# Fitting a nanobody to a helical face of a DUF7674 protein

How can a binder cover an exposed hydrophobic patch while satisfying the polar and charged groups around it? This site on a DUF7674 domain-containing protein from Micrococcales poses that problem, because its helices display phenylalanine, valine and tyrosine beside glutamine, acidic residues and arginines.

The target sequence is: MRLVEQWVFGLVSAVPELTPYYDSHVRANGALDAEVFLRMASTWAARQGATEPVLRLLSALERDYEGGGPKVRGIIEGSFVEPLAAHPLAHSFGPRLRRAARPHSLGHGER

The starting nanobody is: QVQLQESGGGLVQPGGSLRLSCAASGTGSRLYGAGWYRQAPGKERELVASILNDRYKLYAESVEGRFTISRDNVKNTLYLQMNSLKPEDTAMYYCRDYRTNSWGQGTQVTVSS

Computed backbone of the complex, before any changes:
């Protein structure tokens, strides 16, 4: 949808290092699929670790988690946060992303 | 941090045109992804257009076909060409740099007969 497309533009604009992946995705898929793109961004972040561009991405997602509405929140939870729940990068999540990770993402003791 | 200055607003008749400019300055001020927003009195600020690069641009439905966003990387300036202006386009127009989440102070556009 148009609101989700605006949101992804904002993310890539905040993290220009994602531009080649955005371009590749849209060319291959014919259009933006935000869930697929955010899962790729999650994989990219895991590979990079807590580098400055990844921390900018986490900060942007932290801001957008509450301000972006339910669809944005759902994509952040399911496509970005959930795959990282057991990854060391989760220690760099802000409070909102940390809450998003809790019910099913820790893998130990906590649901 | 980035400082943004809009210009080019004014009073124009319906059907007229204006070109807004947003000059970026300051240390690390290179624009990459940026956008234009507008706010009419009593309304919420809304997206008008955004640009990631020359290939990827997004427009509000109400302005598509009439407005064109562009960026001059040499001048580090964002533009909004506004054609076929309507009274409904009357608003304060703001530019935004997405990387730093910085906003300009705005330039007024008034479309009135």
């Amino acid at each position: 949808m148009r609101l989700v497309e605006q949101w992804v533009f904002g993310l890539v604009s905040a993290v220009p290092e994602l531009t080649p992946y955005y371009d590749s995705h849209v060319r291959a898929n014919g259009a933006l699929d935000a869930e697929v793109f955010l899962r790729m961004a999650s994989t990219w972040a895991a590979r990079q670790g807590a580098t400055e561009p990844v921390l900018r991405l986490l900060s942007a997602l932290e801001r957008d988690y509450e301000g972006g509405g339910p669809k944005v929140r759902g994509i952040i939870e399911g496509s970005f946060v959930e795959p990282l729940a057991a990854h060391p990068l989760a220690h760099s999540f802000g409070p909102r992303l940390r809450r998003a990770a809790r019910p099913h993402s820790l893998g130990h003791g906590e649901r | 941090q980035v400082q943004l200055q809009e210009s080019g607003g004014g009073l124009v008749q319906p059907g007229g045109s204006l070109r807004l400019s947003c000059a970026a300055s300051g240390t690390g001020s290179r624009l990459y992804g940026a956008g234009w927003y507008r706010q009419a009195p009593g309304k919420e600020r809304e997206l008008v257009a955004s640009i990631l690069n020359d290939r990827y641009k997004l427009y509000a439905e109400s302005v598509e076909g009439r407005f064109t966003i562009s960026r001059d990387n040499v001048k580090n300036t964002l533009y909004l060409q506004m054609n076929s202006l309507k009274p409904e386009d009357t608003a304060m127009y703001y530019c935004r740099d997405y990387r730093t989440n910085s906003w300009g102070q705005g330039t007024q556009v008034t479309v009135s007969s």

All structures and binding effects described here are computed, and nothing has been measured. Numbering runs sequentially along each chain and follows no antibody scheme.

At the start, binder S50, L52, Y56 and L58 in the CDR2 loop gather around target F9. Binder Y32 in CDR1 hydrogen-bonds to target T19, and binder Y98 in CDR3 rests on target G10 and S13. Each variant makes its replacements in the running best nanobody and is compared with it.

## L52→F

Binder L52 sits against target F9 and V12. What happens when phenylalanine takes its place?

The variant is predicted to bind far more weakly, and its position on the target becomes uncertain. The rigid ring is probably too bulky for a space that suits leucine, so L52 stays.

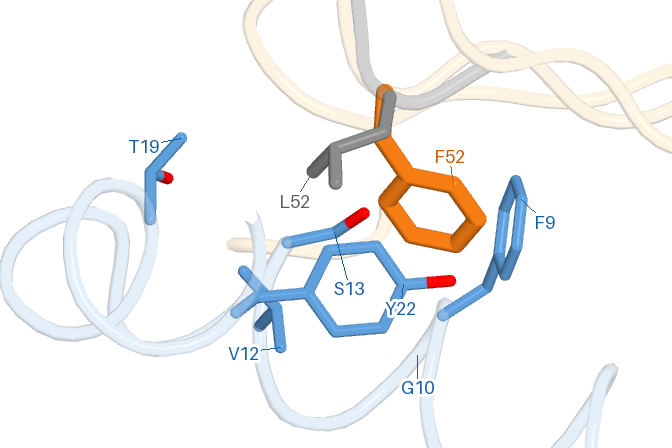
L52→F overlaid on the earlier pose, with the old side chain gray, the new one orange, and target residues including F9 and V12 blue. These views use one predicted model apiece and draw its polar contacts as dashes; the text goes by what most predictions agree on, which may be fewer bonds.

## R55→A/Y59→L

In CDR2, binder R55 forms a salt bridge with target D23 but lies near the positive target R27. Binder Y59 makes a backbone hydrogen bond with target R2. How do alanine and leucine fare here?

They bring a large predicted loss, with no reliable binding geometry, and are dropped. Removing the salt bridge may contribute, but either replacement could be responsible.

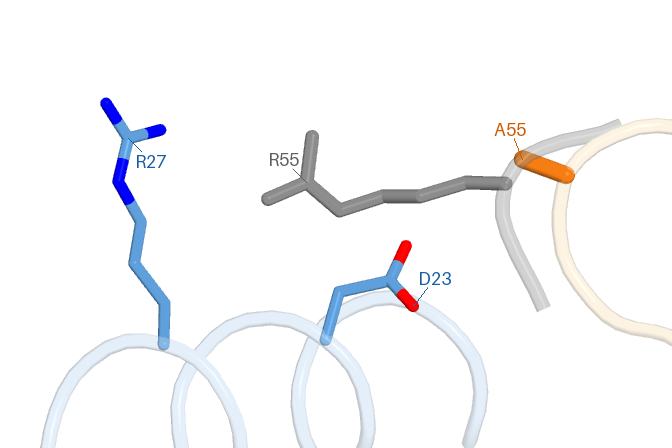
R55→A beside target D23 and R27.

## I51→V/R55→K

Binder I51 in CDR2 only grazes target S13, while binder R55 pairs with target D23 near R27. What comes of a smaller residue at 51 and a different positive group at 55?

This variant is expected to be a stronger binder and becomes the running best. V51 brushes target F9, and K55 lacks the salt bridge while remaining near target R27. Elsewhere, target S13 trades its contact with binder Y98 for packing with binder Y32 and a hydrogen bond to the backbone of binder G33. Binder Y37 also bonds to target Q6. The benefit may come from this resettling, though neither replacement can be credited alone.

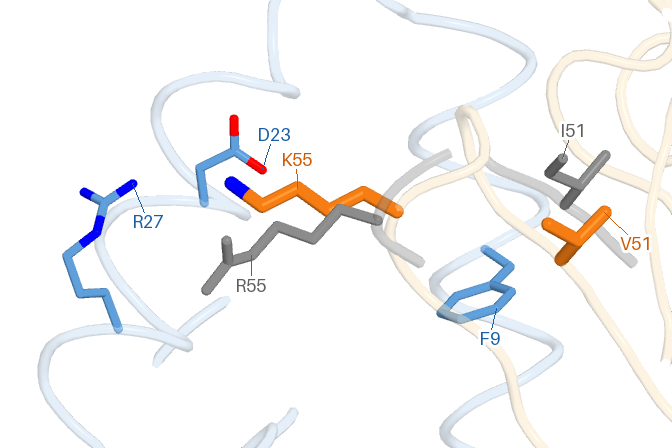
I51→V/R55→K with target F9, D23 and R27.

## G33→A

Binder G33 in CDR1 now hydrogen-bonds through its backbone to target S13. What does adding alanine's methyl group do?

The predicted loss is large, and the nanobody has no well-defined placement. Glycine probably allows a close approach or a loop shape that a methyl group obstructs. G33 is retained.

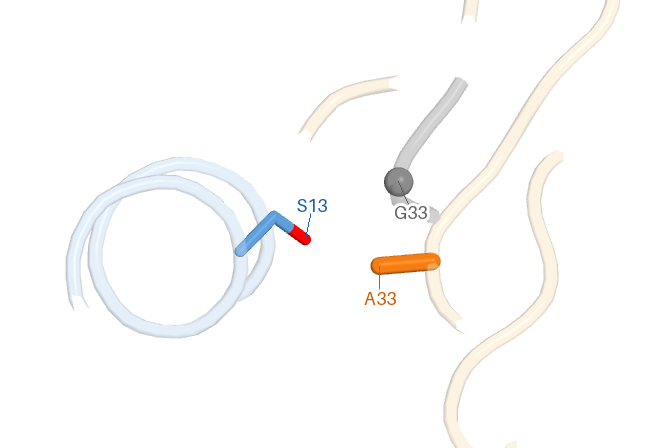
G33→A next to target S13.

## L58→R

Binder L58 in CDR2 lies against target E5, Q6 and F9. How does a long, positive arginine compare?

The nanobody is predicted to bind more tightly, and R58 joins the running best. It lies along target E5 and forms a salt bridge with it, suggesting that charge pairing suits this edge of the patch. Target Q6 now bonds to binder S50 in place of Y37. Binder Y98 gains contact with target Q6 and leaves G10, while binder R99 meets target A14.

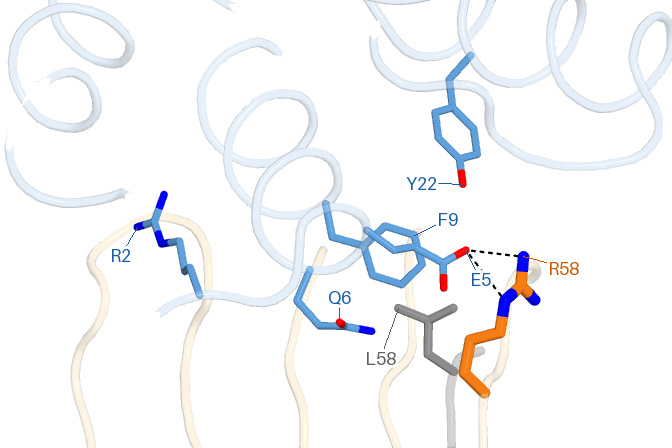
L58→R among target residues including E5, Q6 and F9.

## S50→P/Y98→F

Binder S50 hydrogen-bonds to target Q6 and touches F9, and binder Y98 leans on both. What follows when proline and phenylalanine replace these hydroxyl-bearing residues?

A far weaker binder is expected, with no dependable fit, and neither replacement is kept. Proline cannot make serine's hydrogen bond and may distort the backbone, but its effect is mixed with that of the phenylalanine.

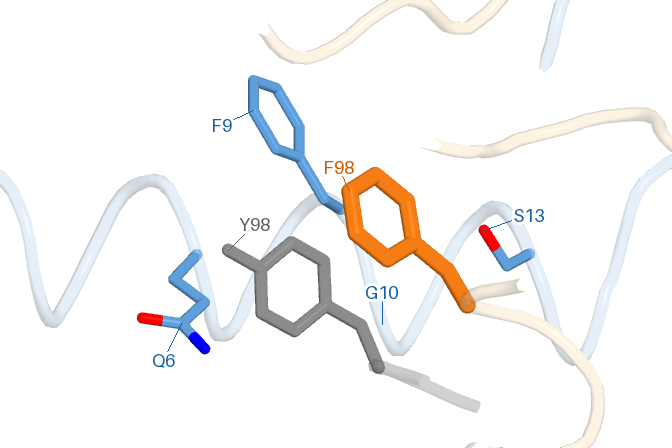
Y98→F with target Q6, F9, G10 and S13.

## R58→F/N101→Q

Binder R58 pairs with target E5, whereas binder N101 in CDR3 has no lasting target contact. What is the net effect of phenylalanine at 58 and glutamine at 101?

The result is a large predicted loss, so the running best stands. F58 touches target M1 and gives up the salt bridge, while Q101 rests on target R63 and hydrogen-bonds to D64. Target Q6 loses its bond to binder S50 and its packing with Y98, bonding to binder Y37 instead. The disruption around target E5 and Q6 plausibly outweighs the added contacts.

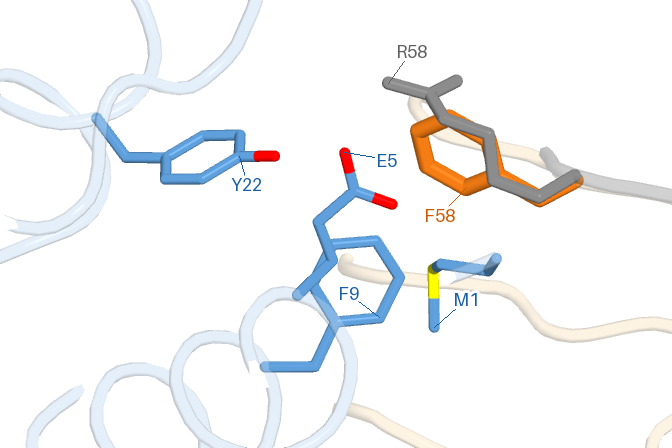
R58→F with target M1, E5, F9 and Y22.

## S50→V/K55→L

Binder S50 bonds to target Q6 beside F9, and binder K55 only skims target D23. How does making both positions hydrophobic affect binding?

The variant is predicted to bind much more weakly, lacks a clear docking position and is discarded. Valine may crowd the interface while depriving target Q6 of a partner, although losing the charge at binder position 55 could also matter.

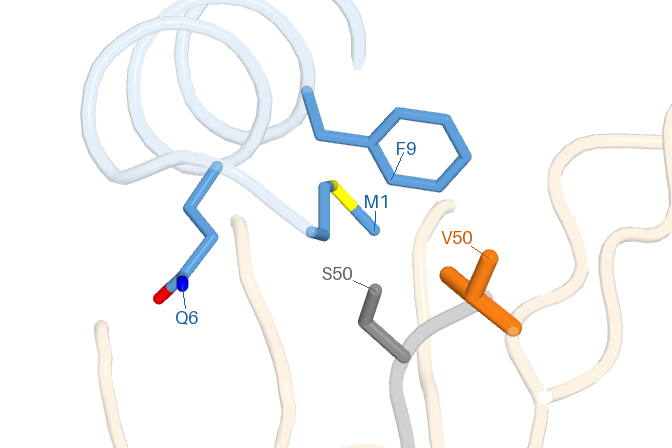
S50→V with target M1, Q6 and F9.

## Y98→G/N101→G

In CDR3, binder Y98 covers target Q6 and F9, while binder N101 has no regular partner. What if both become glycine?

A large loss is predicted, no convincing complex emerges, and both residues stay as they were. The missing ring is a likely cause, and two glycines may also loosen the loop.

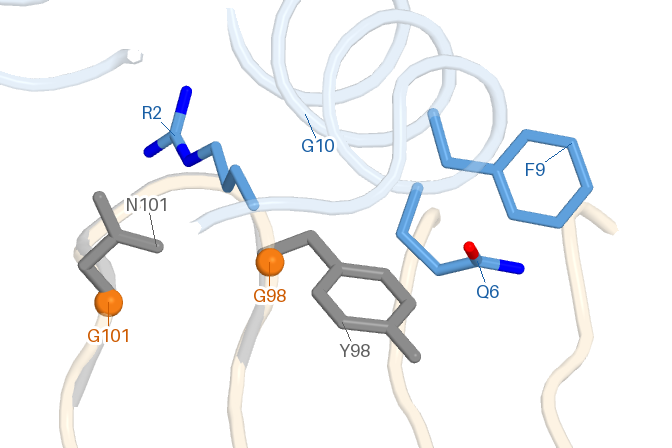
Y98→G/N101→G overlaid on the earlier pose, with target R2, Q6, F9 and G10.

## R96→V/N101→H

Neither R96 nor N101 in the binder's CDR3 touches the target consistently. What do valine and histidine do in their places?

Predicted binding is about the same, and the running best is unchanged. V96 makes no lasting contact, but H101 hydrogen-bonds to target R2 and D64. Those bonds may do little more than repay the cost of displacing water.

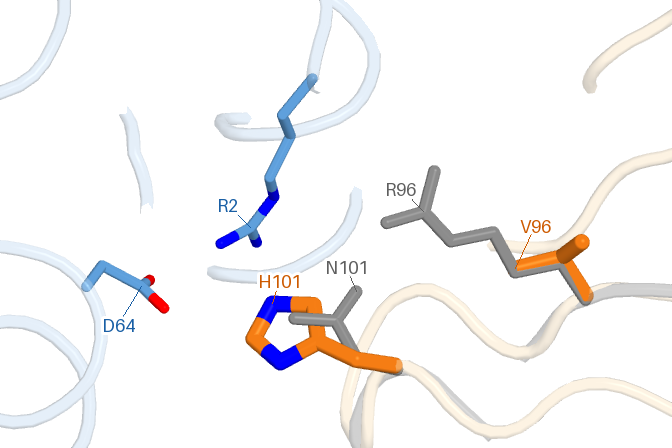
R96→V/N101→H with target R2 and D64.

## Y98→F

The ring of binder Y98 rests on target Q6 and F9. What happens when only its hydroxyl is removed?

The variant is expected to be a weaker binder, so tyrosine stays. F98 touches the same residues, but target Q6 exchanges its hydrogen bond to binder S50 for bonds to binder Y37 and R96. The hydroxyl may help organize this polar neighborhood, although it shows no direct hydrogen bond to the target.

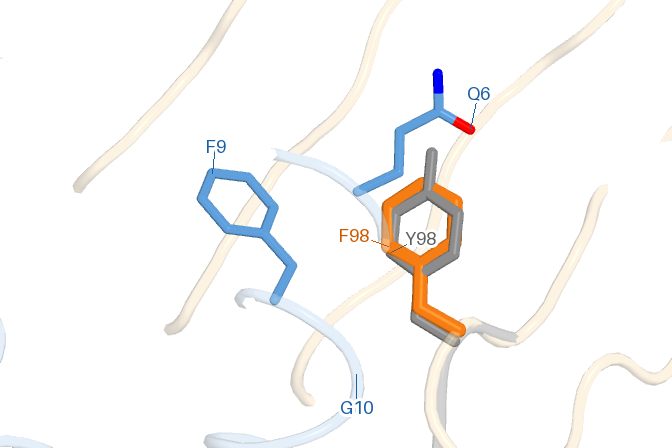
Y98→F beside target Q6, F9 and G10.

## L52→F/K55→Y

Binder L52 now nestles among target F9, V12 and Y22, and binder K55 makes marginal contact with target D23. How does CDR2 respond to aromatic rings at both positions?

Binding is predicted to be far weaker, with no settled orientation, and the pair is set aside. Phenylalanine at 52 also gives a large predicted loss alone in the starting design, so crowding there could suffice. Tyrosine's effect remains unknown.

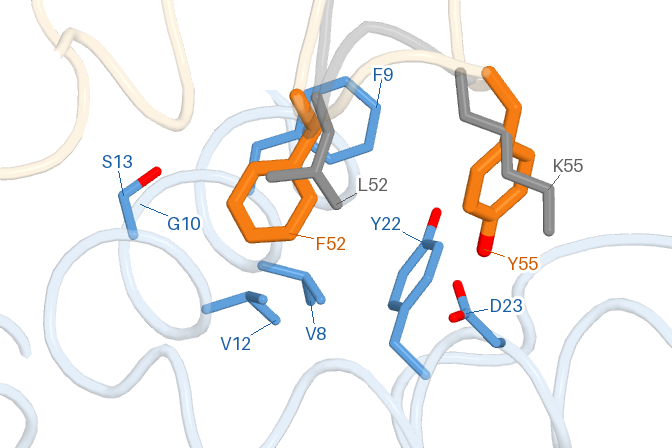
L52→F/K55→Y overlaid on the earlier pose, with target residues including F9, V12, Y22 and D23.

## Y98→H

Binder Y98 presents a six-membered ring to target Q6 and F9. How does histidine's smaller, more polar ring compare?

Histidine brings a large predicted loss and leaves the complex poorly defined. It probably covers target F9 less well than tyrosine, which is retained.

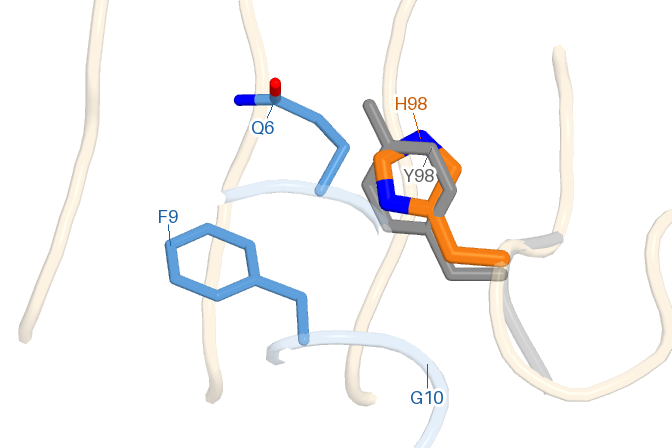
Y98→H overlaid on the earlier pose, near target Q6, F9 and G10.

## L52→G

Binder L52 contacts target F9, V12 and Y22. What results from removing its side chain?

The glycine variant is expected to be a much weaker binder and cannot be placed reliably, so leucine remains. A gap over the hydrophobic patch is the likely cause. Together with the phenylalanine result, this suggests a space with narrow size limits.

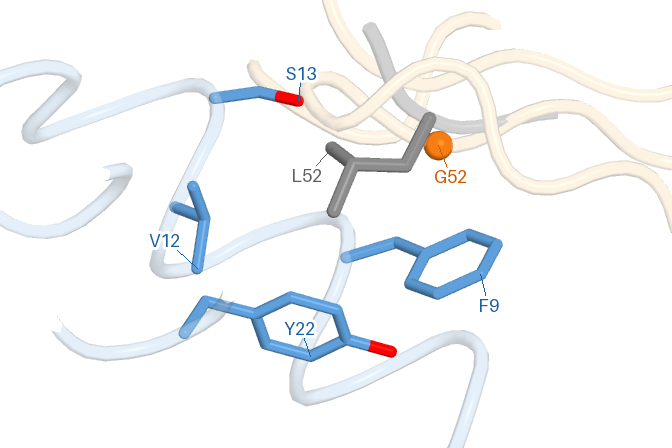
L52→G overlaid on the earlier pose, with target F9, V12, S13 and Y22.

## N53→G/N101→D

Binder N53 in CDR2 lightly brushes target T19, and binder N101 has no steady partner. What do glycine at 53 and a negative charge at 101 change?

There is essentially no predicted gain or loss, and neither is carried forward. Neither new residue holds a target contact, and binder Y32 loses its hydrogen bond to target T19. That bond may be dispensable in this setting.

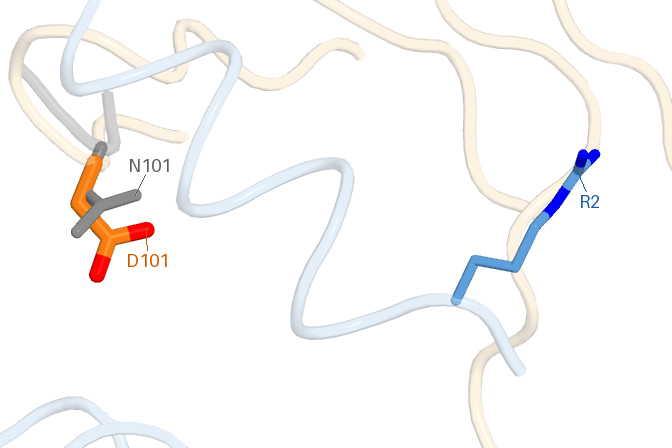
N101→D with target R2.

## R58→K/Y98→N

Binder R58 forms the salt bridge to target E5, and binder Y98 lies over target Q6 and F9. How do lysine and asparagine serve in these roles?

The pair is predicted to bind far more weakly, yields no trustworthy arrangement and is dropped. Lysine preserves the charge whereas asparagine removes the ring, making position 98 the likelier cause, though lysine is not tested alone.

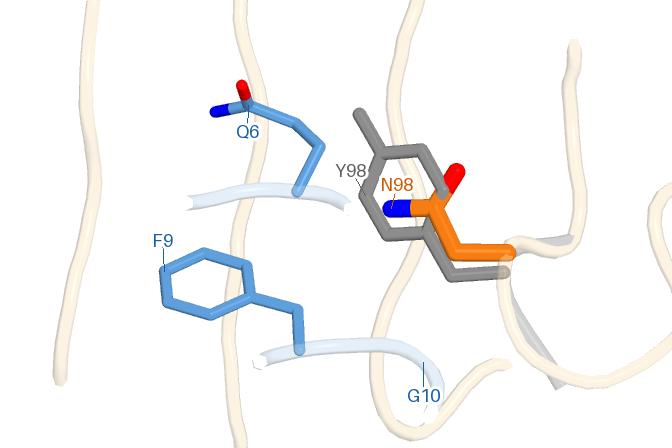
Y98→N overlaid on the earlier pose, with target Q6, F9 and G10.

## L52→M/Y98→H

Binder L52 touches target F9, V12 and Y22, while binder Y98 touches target Q6 and F9. What happens with flexible methionine at 52 and histidine at 98?

A large predicted loss and an uncertain binding mode leave the running best in place. Histidine alone has a similar effect, so this variant says little about methionine.

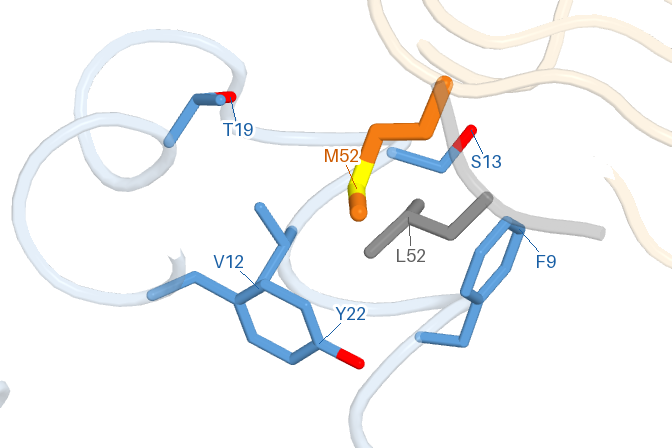
L52→M among target residues including F9, V12 and Y22.

## Y98→S

Binder Y98 sets a hydroxyl-bearing ring against target Q6 and F9. How does serine fare, with a hydroxyl but no ring?

A much weaker binder is expected, without a clear seat on the target, and Y98 stays. Serine is presumably too short to cover target F9 or to put its hydroxyl where tyrosine does.

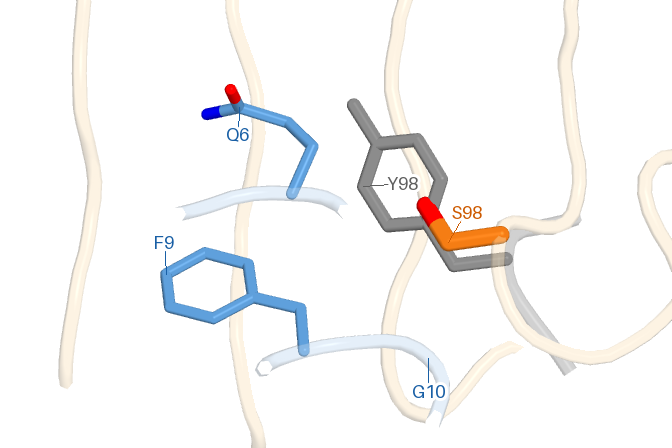
Y98→S overlaid on the earlier pose, beside target Q6, F9 and G10.

## R96→Q/N101→Q

Binder R96 and N101 in CDR3 both lack persistent target contacts. What does glutamine at each position bring?

It brings a predicted gain, and the variant becomes the running best. Q96 has no steady contact, while Q101 lies against target R63 and hydrogen-bonds to D64. Binder Y56 also regains packing with target D23. Glutamine's extra reach over asparagine may help at 101, as may removing the charge at 96. The same Q101 contacts accompany a large predicted loss in R58→F/N101→Q, so they guarantee nothing, and neither replacement earns sole credit.

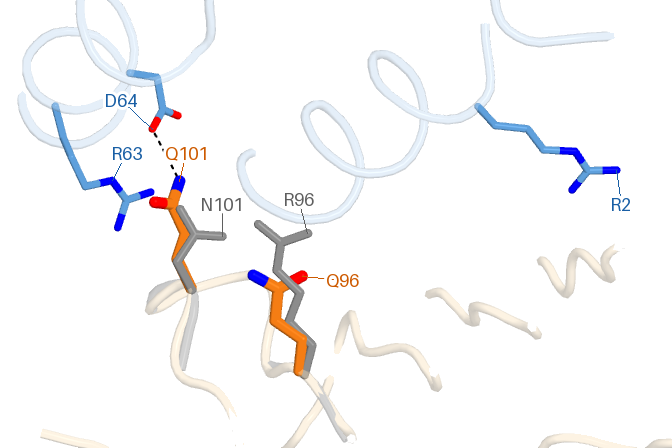
R96→Q/N101→Q with target R2, R63 and D64.

## The resulting nanobody

The overall best design carries I51→V/R55→K/L58→R/R96→Q/N101→Q. It is predicted to bind far more tightly than the start, and its interface is modelled with confidence.

Its sequence is: QVQLQESGGGLVQPGGSLRLSCAASGTGSRLYGAGWYRQAPGKERELVASVLNDKYKRYAESVEGRFTISRDNVKNTLYLQMNSLKPEDTAMYYCQDYRTQSWGQGTQVTVSS

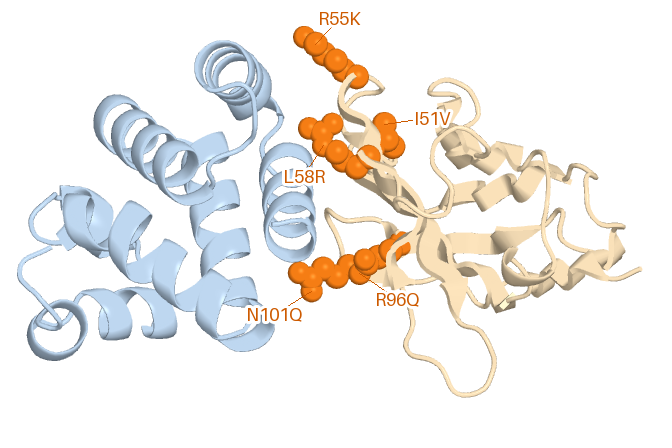
The whole final complex, with the target pale blue, the binder pale orange and side chains that differ from the start as orange spheres.

## What this target wants from a binder

The predictions favor a closely fitted cover over target F9. Leucine at binder position 52 suits the patch formed by target F9, V12 and Y22, and tyrosine at binder position 98 spans target Q6 and F9. Small residues appear to suit the close approaches, with binder G33 bonding to target S13 and binder S50 to target Q6, although the evidence for serine comes only from paired replacements.

Around this center, the predictions favor complementary polar groups, most clearly arginine at binder position 58 opposite target E5. In the final model, target D23 forms a salt bridge with binder K55 and a hydrogen bond with binder Y56. Binder Q101 reaches target R63 and D64, and is favored together with Q96. Binder Y32 and R99 add packing around target S13, though like binder Y56 they are never varied.

The replacements to avoid are phenylalanine or glycine at binder position 52, even a methyl group at 33, and departures from tyrosine at 98, where phenylalanine costs less in predicted binding than histidine or serine. Nonpolar replacements at 50, 55 and 58 also warrant caution, since each appears only in pairs with large predicted losses.